# A nanobody against an actinomycete cupin protein

The nanobody covered a patch of loops and adjoining strands on a cupin domain-containing protein from Actinomycetes, a surface mixing aromatic, aliphatic and charged side chains.

Target sequence: MYSDKAYEKVVNFYELEQEEARPGVKRSAYATDEAMLVMNVLERGMQLRPHVHEDFDQLAVVTQGEADYYIEDTPHRMTAGSVLLVPAGKYHHIEPISDEVHNLDLFFPPREDYAHLLDYMKGL

Starting nanobody: QVQLVESGGGLVQAGGSLRLSCAASGSDISRMYVGWYRQAPGKQRELVAAIITKKRIDYADSVKGRFTLSRDNAKNTVYLQMNSLKPEDTAVYYCNVDDGKDYWGQGTQVTVSS

A model of the two together, with the target as the first chain:
Amino acid sequence: MYSDKAYEKVVNFYELEQEEARPGVKRSAYATDEAMLVMNVLERGMQLRPHVHEDFDQLAVVTQGEADYYIEDTPHRMTAGSVLLVPAGKYHHIEPISDEVHNLDLFFPPREDYAHLLDYMKGL
Amino acid sequence: QVQLVESGGGLVQAGGSLRLSCAASGSDISRMYVGWYRQAPGKQRELVAAIITKKRIDYADSVKGRFTLSRDNAKNTVYLQMNSLKPEDTAVYYCNVDDGKDYWGQGTQVTVSS
């Protein structure tokens, strides 16, 4: 699908048009047939929205800034370079501590509900 | 499959009170993090109150001290008690949960007259 057009083409998340998913949360994505990367640019004071995924684990990476990543009521401090494996079936959310946090999420397989973030890939 | 049904809206005079209910089916509300949102005509939907963790509820600044979110697990229902209502609280109120999919109720109209 989009992977045919993506071979040998560099994509920079910070050059993509970002969707404001909710106040203080901007989002862009990149995918192959097998995996999806979602870049979240988060402001301190952003609108929090806990969520759960019953059927897959999630890898959460912080690439810039400092945040508490909550799995239910338990905070896990993350800084640039931190990786956290978030178990399926538990509510989670991220709360920025620094003014801005960049959180890269990795999904296997790609999420269908984020497919609209991949429209730019049709033009690669 | 989760279904959410709001009720308890209506017409009320400023200074009055209403209690909204969000009844869940298809899942146990005690394990769900329910949020209340509202949308006034011509405006974007905005957060009113949401369960963030089992120990934390966040409220919009405009409703703090007037609105209270609570649960009744025996009835599988979440409530929004709205006191000291103002005309600017007029909106359609929705409950929501994100359980891998976004589930919204149909909405309940709240109208506050001066």

Numbering is sequential along each chain, with no antibody scheme. The target offered a loop from Gln47 to Glu54, an acidic pair at Glu72 and Asp73, loop residue Tyr91, and strand residues Tyr70, His93 and Glu95. The nanobody met these mainly through its binding loops, CDR1, CDR2 and CDR3.

Every structure and outcome here came from computer prediction, with no assay behind it. Each mutant was made from, and compared with, the best nanobody so far, called the baseline.

1. T53I replaced a CDR2 threonine that lay against target Glu72 and Asp73 and hydrogen-bonded to the latter. Predicted binding was essentially unchanged, and the baseline stayed. The isoleucine rested on target Tyr70, its neighbours lost their contacts with target Asp73, and binder Asp98 gained a salt bridge to target Arg49. Gains and losses may have cancelled.

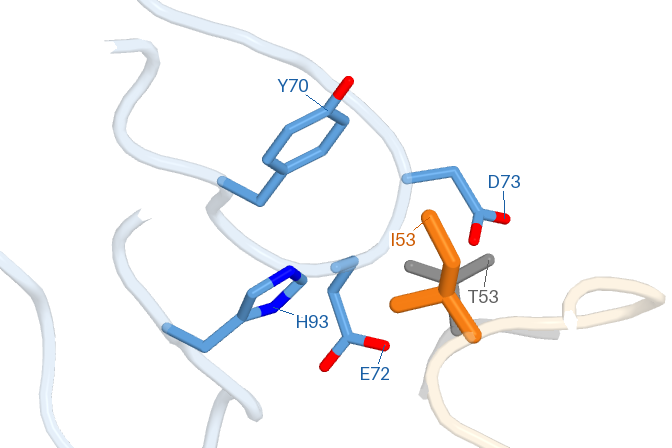
T53I near target Tyr70, Glu72, Asp73 and His93, with the old side chain gray, the new one orange and target residues blue. In every panel, a dashed line is a polar contact in that particular model; the discussion ignores those that don't recur across predictions.

2. M32R changed a CDR1 methionine that only grazed target Tyr91. Predicted binding was improved, and this became the baseline. The arginine lay against Tyr91 and formed a salt bridge with target Glu54, while binder Asp98 gained hydrogen bonds and Gly100 lost one. A long, positive side chain probably suited a spot with both a ring and an acid within reach.

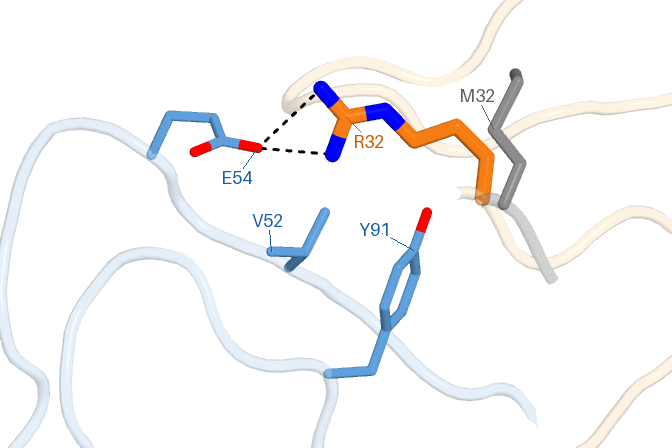
M32R with target Val52, Glu54 and Tyr91.

3. T53N exchanged the CDR2 threonine, still hydrogen-bonded to target Asp73, for asparagine. The mutant was a better predicted binder and was carried forward. The asparagine made only faint contacts, but salt bridges appeared from binder Lys54 to target Asp73 and from binder Asp98 to target Arg49, while binder Arg32 lost its bridge. The benefit may have come indirectly, from how the loops settled.

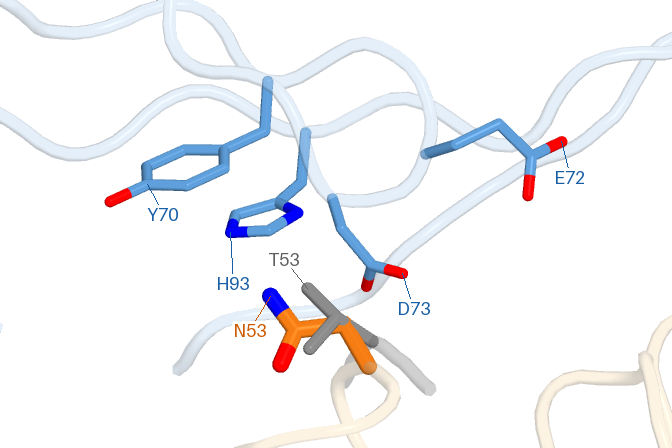
T53N with target Tyr70, Glu72, Asp73 and His93.

4. D98S altered the CDR3 aspartate that paired with target Arg49 and made a backbone hydrogen bond to target Tyr91. The mutant was predicted to bind more weakly and was dropped. Serine kept the backbone bond but, being neutral, could not form the salt bridge. That loss probably explained the result, even though binder Asp99 no longer sat close to the like-charged target Glu54.

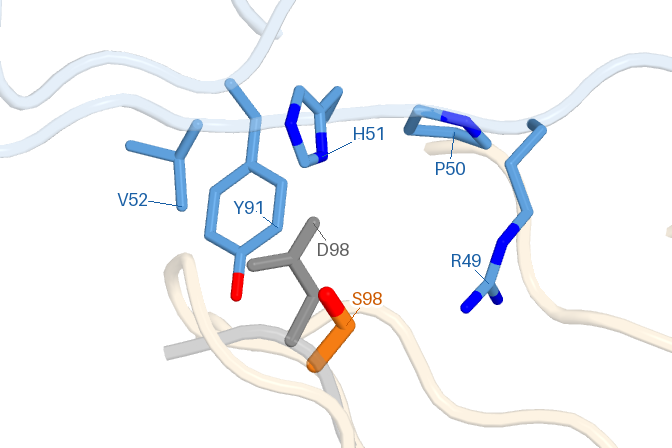
D98S with target Arg49, Pro50, His51 and Tyr91.

5. Y33V shrank a CDR1 tyrosine that pressed against target Arg49, Pro50 and Tyr91, with a backbone hydrogen bond to the last. Predicted binding was greatly reduced, so the baseline stood. The mutant could not be placed reliably on the target. A short, branched valine presumably could not cover the surface that the broad ring had spanned.

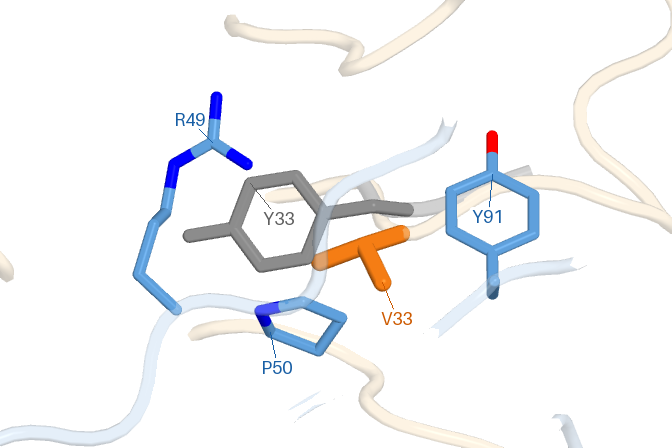
Y33V laid onto the baseline pose, with target Arg49, Pro50 and Tyr91.

6. D58R reversed the charge of a CDR2 aspartate that just brushed target Leu48. This was a much poorer predicted binder, with no dependable pose, and was discarded. So faint a contact did not explain the loss, although the added bulk or charge might have disturbed the loop.

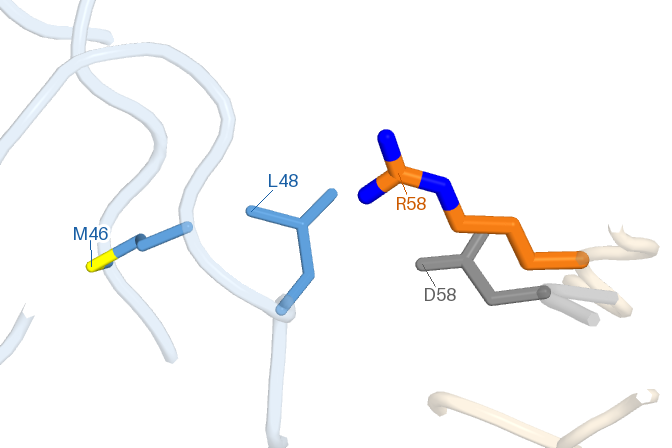
D58R with target Met46 and Leu48.

7. R31H and K54R came together. In CDR1, Arg31 skimmed target Tyr91; in CDR2, Lys54 held target Asp73 through packing, a salt bridge and a backbone hydrogen bond. The mutant was predicted to bind more tightly, and both mutations entered the baseline. Each new residue repeated its predecessor's contacts, while binder Asp99 lost its close approach to target Glu54. Arginine's flat, charged tip pairs well with carboxylates and may have helped, but neither mutation could be credited alone.

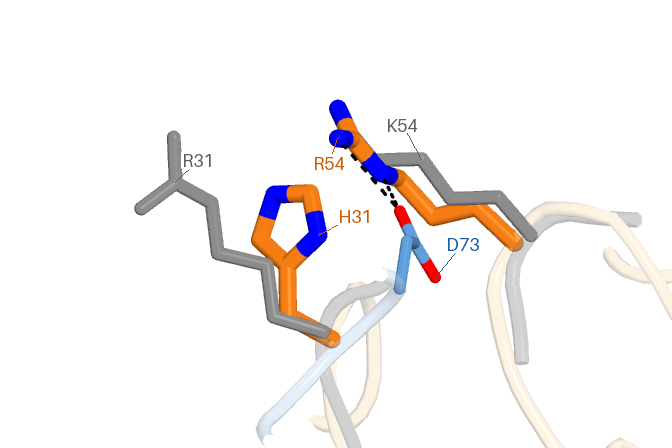
K54R and R31H, with target Asp73.

8. D99G removed the side chain of a CDR3 aspartate lying at the fringe of target Val52, Glu54 and Tyr91. Predicted binding fell sharply, and the mutation was not kept. Binder Asp98 stopped packing against target Arg49 and gained a hydrogen bond to target His51. These small shifts hardly accounted for the drop; glycine's flexibility may have loosened CDR3.

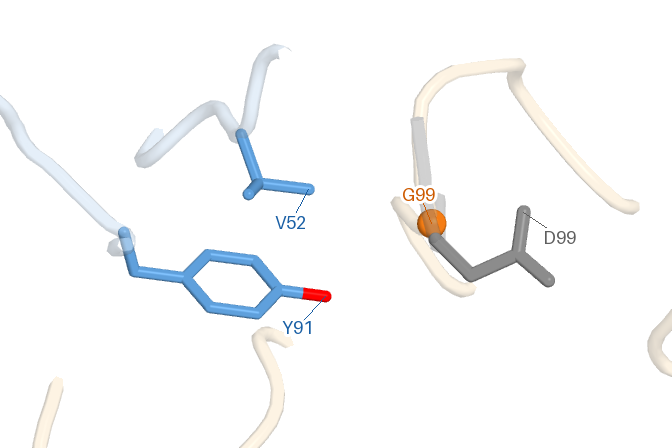
D99G with target Val52 and Tyr91.

9. R32F and I52F put phenylalanines in place of CDR1 Arg32, which leaned on target Tyr91, and CDR2 Ile52, which nestled against target Leu48, Pro50 and His93. The pair was expected to hurt binding badly and was rejected. No trustworthy pose emerged. Crowding at position 52 or the lost charge at 32 could have been responsible, but the two were not separated.

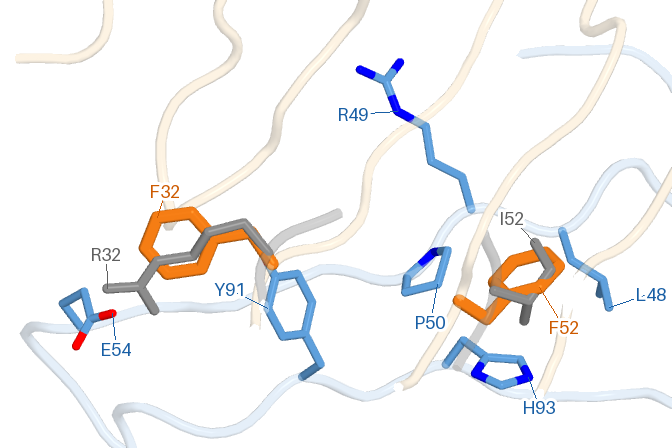
I52F and R32F with target Leu48, Pro50, Glu54, Tyr91 and His93.

10. Y33F and R54D took the hydroxyl from the tyrosine covering target Arg49, Pro50 and Tyr91, and reversed the charge of the arginine paired with target Asp73. Predicted binding was much reduced, leaving the baseline in place. The phenylalanine kept the tyrosine's contacts, whereas binder Asp54 lost the arginine's bonds and put a negative charge beside Asp73. Repulsion was the likelier cause, though it was not isolated.

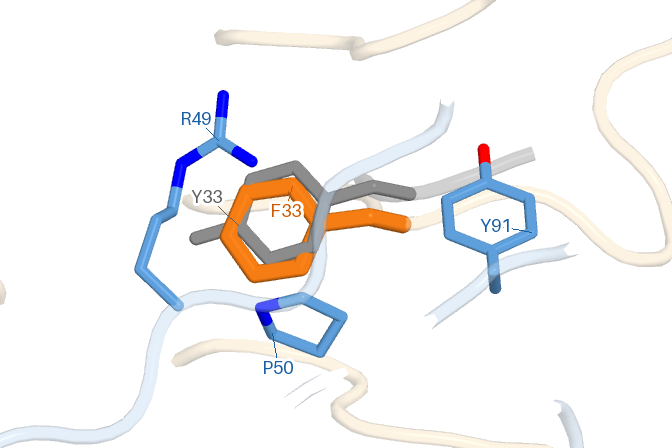
Y33F with target Arg49, Pro50 and Tyr91.

11. N53T restored the original threonine in place of an asparagine that lightly touched target Tyr70, Glu72, Asp73 and His93. This was a poorer predicted binder, so asparagine stayed. Threonine regained its hydrogen bond to Asp73, and the contacts offered no reason for the decline. As in mutant 3, the residue making the direct bond was the less favored one.

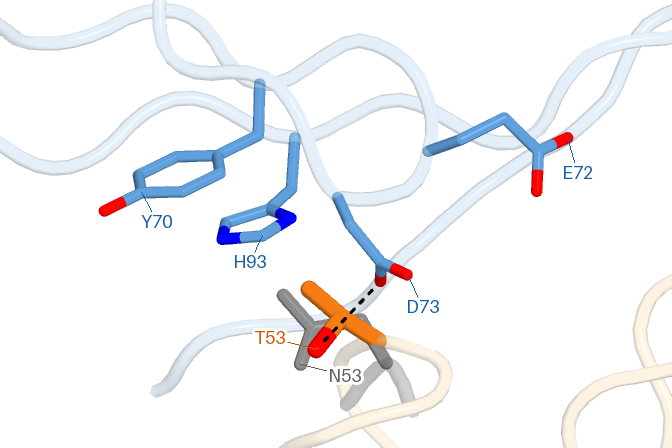
N53T with target Tyr70, Glu72, Asp73 and His93.

12. R54Y changed only the CDR2 arginine that gripped target Asp73. The mutant was predicted to bind far more weakly and was set aside. Tyrosine still touched and hydrogen-bonded to Asp73, but the salt bridge and backbone bond were gone, as was the packing of binder Asp98 on target Arg49. A neutral hydrogen-bonding group apparently could not replace the positive charge.

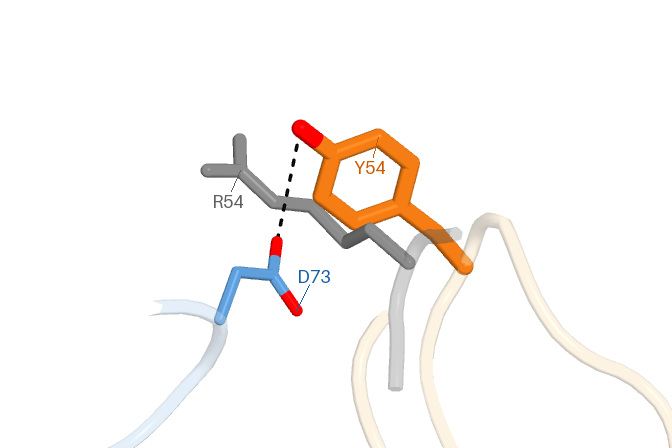
R54Y with target Asp73.

13. I52R introduced a charge where the CDR2 isoleucine met target Leu48, Pro50 and His93. The mutation was expected to hurt binding severely and was not retained. No convincing pose was found. This largely nonpolar spot probably fitted a compact hydrophobic residue better than a long one that needs water or a charged partner.

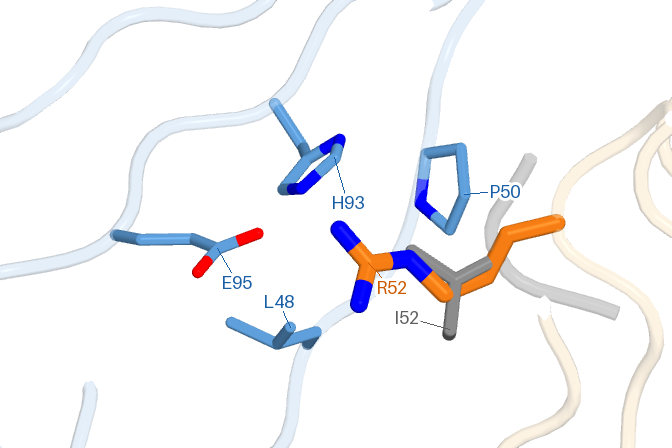
I52R laid onto the baseline pose, with target Leu48, Pro50, His93 and Glu95.

14. N53R and D98I replaced the lightly engaged CDR2 asparagine and the CDR3 aspartate paired with target Arg49. The result was a far poorer predicted binder, and the baseline held. Binder Arg53 hydrogen-bonded to target Tyr70, lay against it and His93, and formed a salt bridge with Glu95. Binder Ile98 touched target Arg49 and Tyr91 but had no charge to offer. Mutant 4 suggested that the lost Arg49 bridge contributed, though Arg53 may also have hurt despite its contacts.

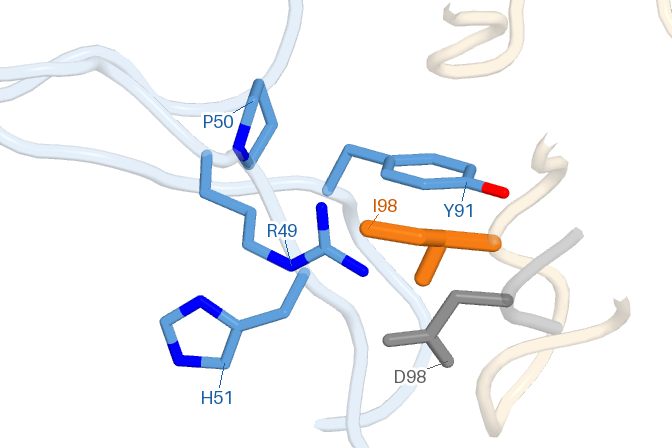
D98I with target Arg49, Pro50, His51 and Tyr91.

15. Y33F and R54Y combined changes to the tyrosine on target Arg49, Pro50 and Tyr91 and the arginine on target Asp73. Predicted binding was greatly reduced, and neither was kept. Phenylalanine again preserved the contacts at 33, while binder Tyr54 merely rested against Asp73. Because R54Y alone had caused a large drop, this mutant said little about Y33F.

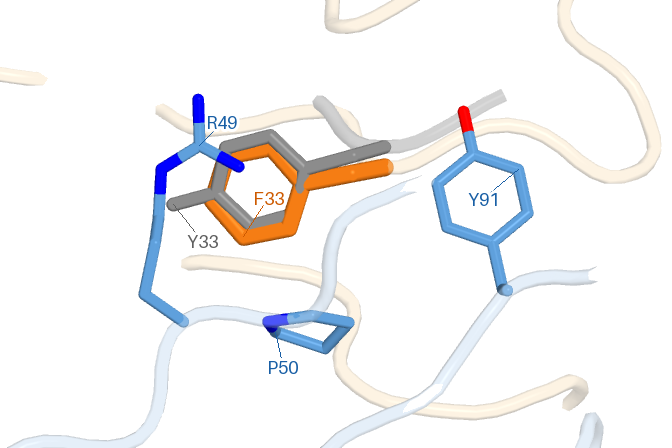
Y33F with target Arg49, Pro50 and Tyr91.

16. Y33F and I52Y altered the two binder residues that shared target Pro50, with Tyr33 also reaching target Arg49 and Tyr91, and Ile52 reaching Leu48 and His93. The mutant was predicted to bind much more weakly and was abandoned. The nanobody adopted a different pose, with its Phe33 left on target Arg49 and its Tyr52 on target Pro50 and Tyr91. The bulkier residue at 52 may have forced the move, although it was not tested alone.

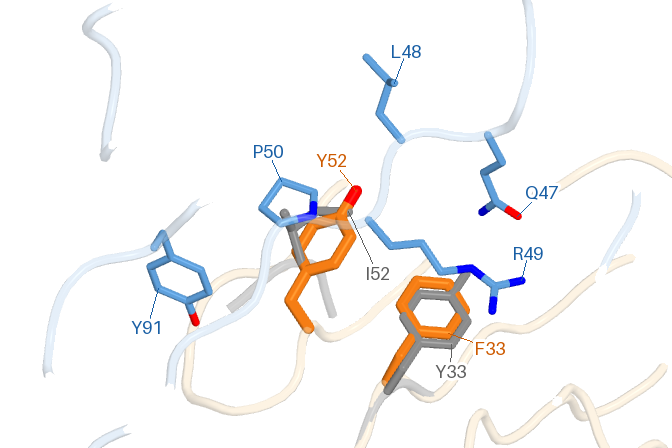
I52Y and Y33F with target Gln47, Leu48, Arg49, Pro50 and Tyr91, the baseline binder laid onto the new pose.

17. N96Y and D102A changed two CDR3 residues facing target Arg49: an asparagine in slight contact and an aspartate forming a salt bridge. Together they were expected to hurt binding greatly, and they were dropped. The mutant had no reliable pose. Alanine could not pair with the arginine and tyrosine may have crowded it, but their shares were unknown.

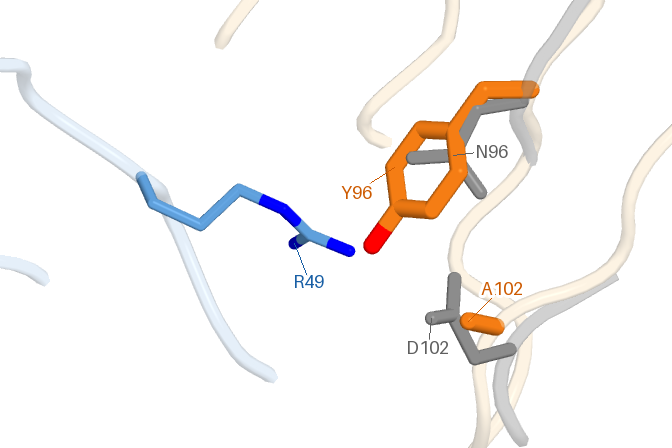
N96Y and D102A laid onto the baseline pose, with target Arg49.

The best design was mutant 7, carrying R31H, M32R, T53N and K54R. It was a far better predicted binder than the starting nanobody, although its modelled interface was only moderately confident.

Final nanobody: QVQLVESGGGLVQAGGSLRLSCAASGSDISHRYVGWYRQAPGKQRELVAAIINRKRIDYADSVKGRFTLSRDNAKNTVYLQMNSLKPEDTAVYYCNVDDGKDYWGQGTQVTVSS

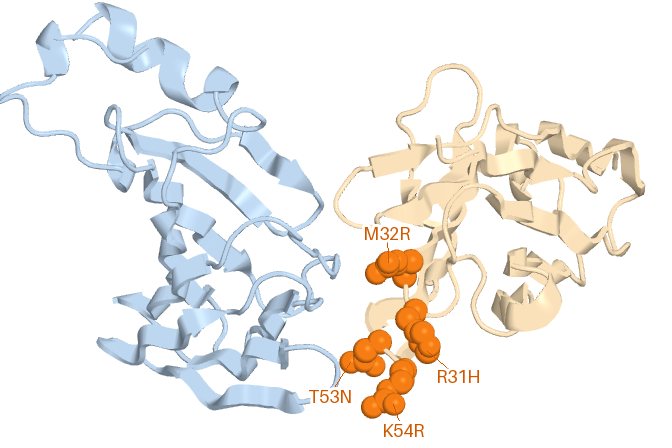
The final complex, with the target pale blue, the binder pale orange and side chains that differ from the start as orange spheres.

The predictions favored a nonpolar core flanked by matched charges. In the core, binder Tyr33 supplied a broad ring over target Arg49, Pro50 and Tyr91, and binder Ile52 a compact hydrophobic side chain against target Leu48, Pro50 and His93. Around it, target Asp73 called for a positive residue at binder position 54, and target Arg49 for acids at 98 and probably 102. Arginine was favored at binder position 32, beside target Tyr91, and asparagine at 53. Binder Arg56, paired with target Glu95, and framework Leu47, against target Gln47, also contributed contacts but were never varied.

The predictions argued against valine at binder position 33, arginine and probably aromatic rings at 52, and removing the charges that faced target Asp73 and Arg49. They also favored keeping binder Asp58 and Asp99, whose faint contacts gave no warning of how much predicted binding fell when they were replaced.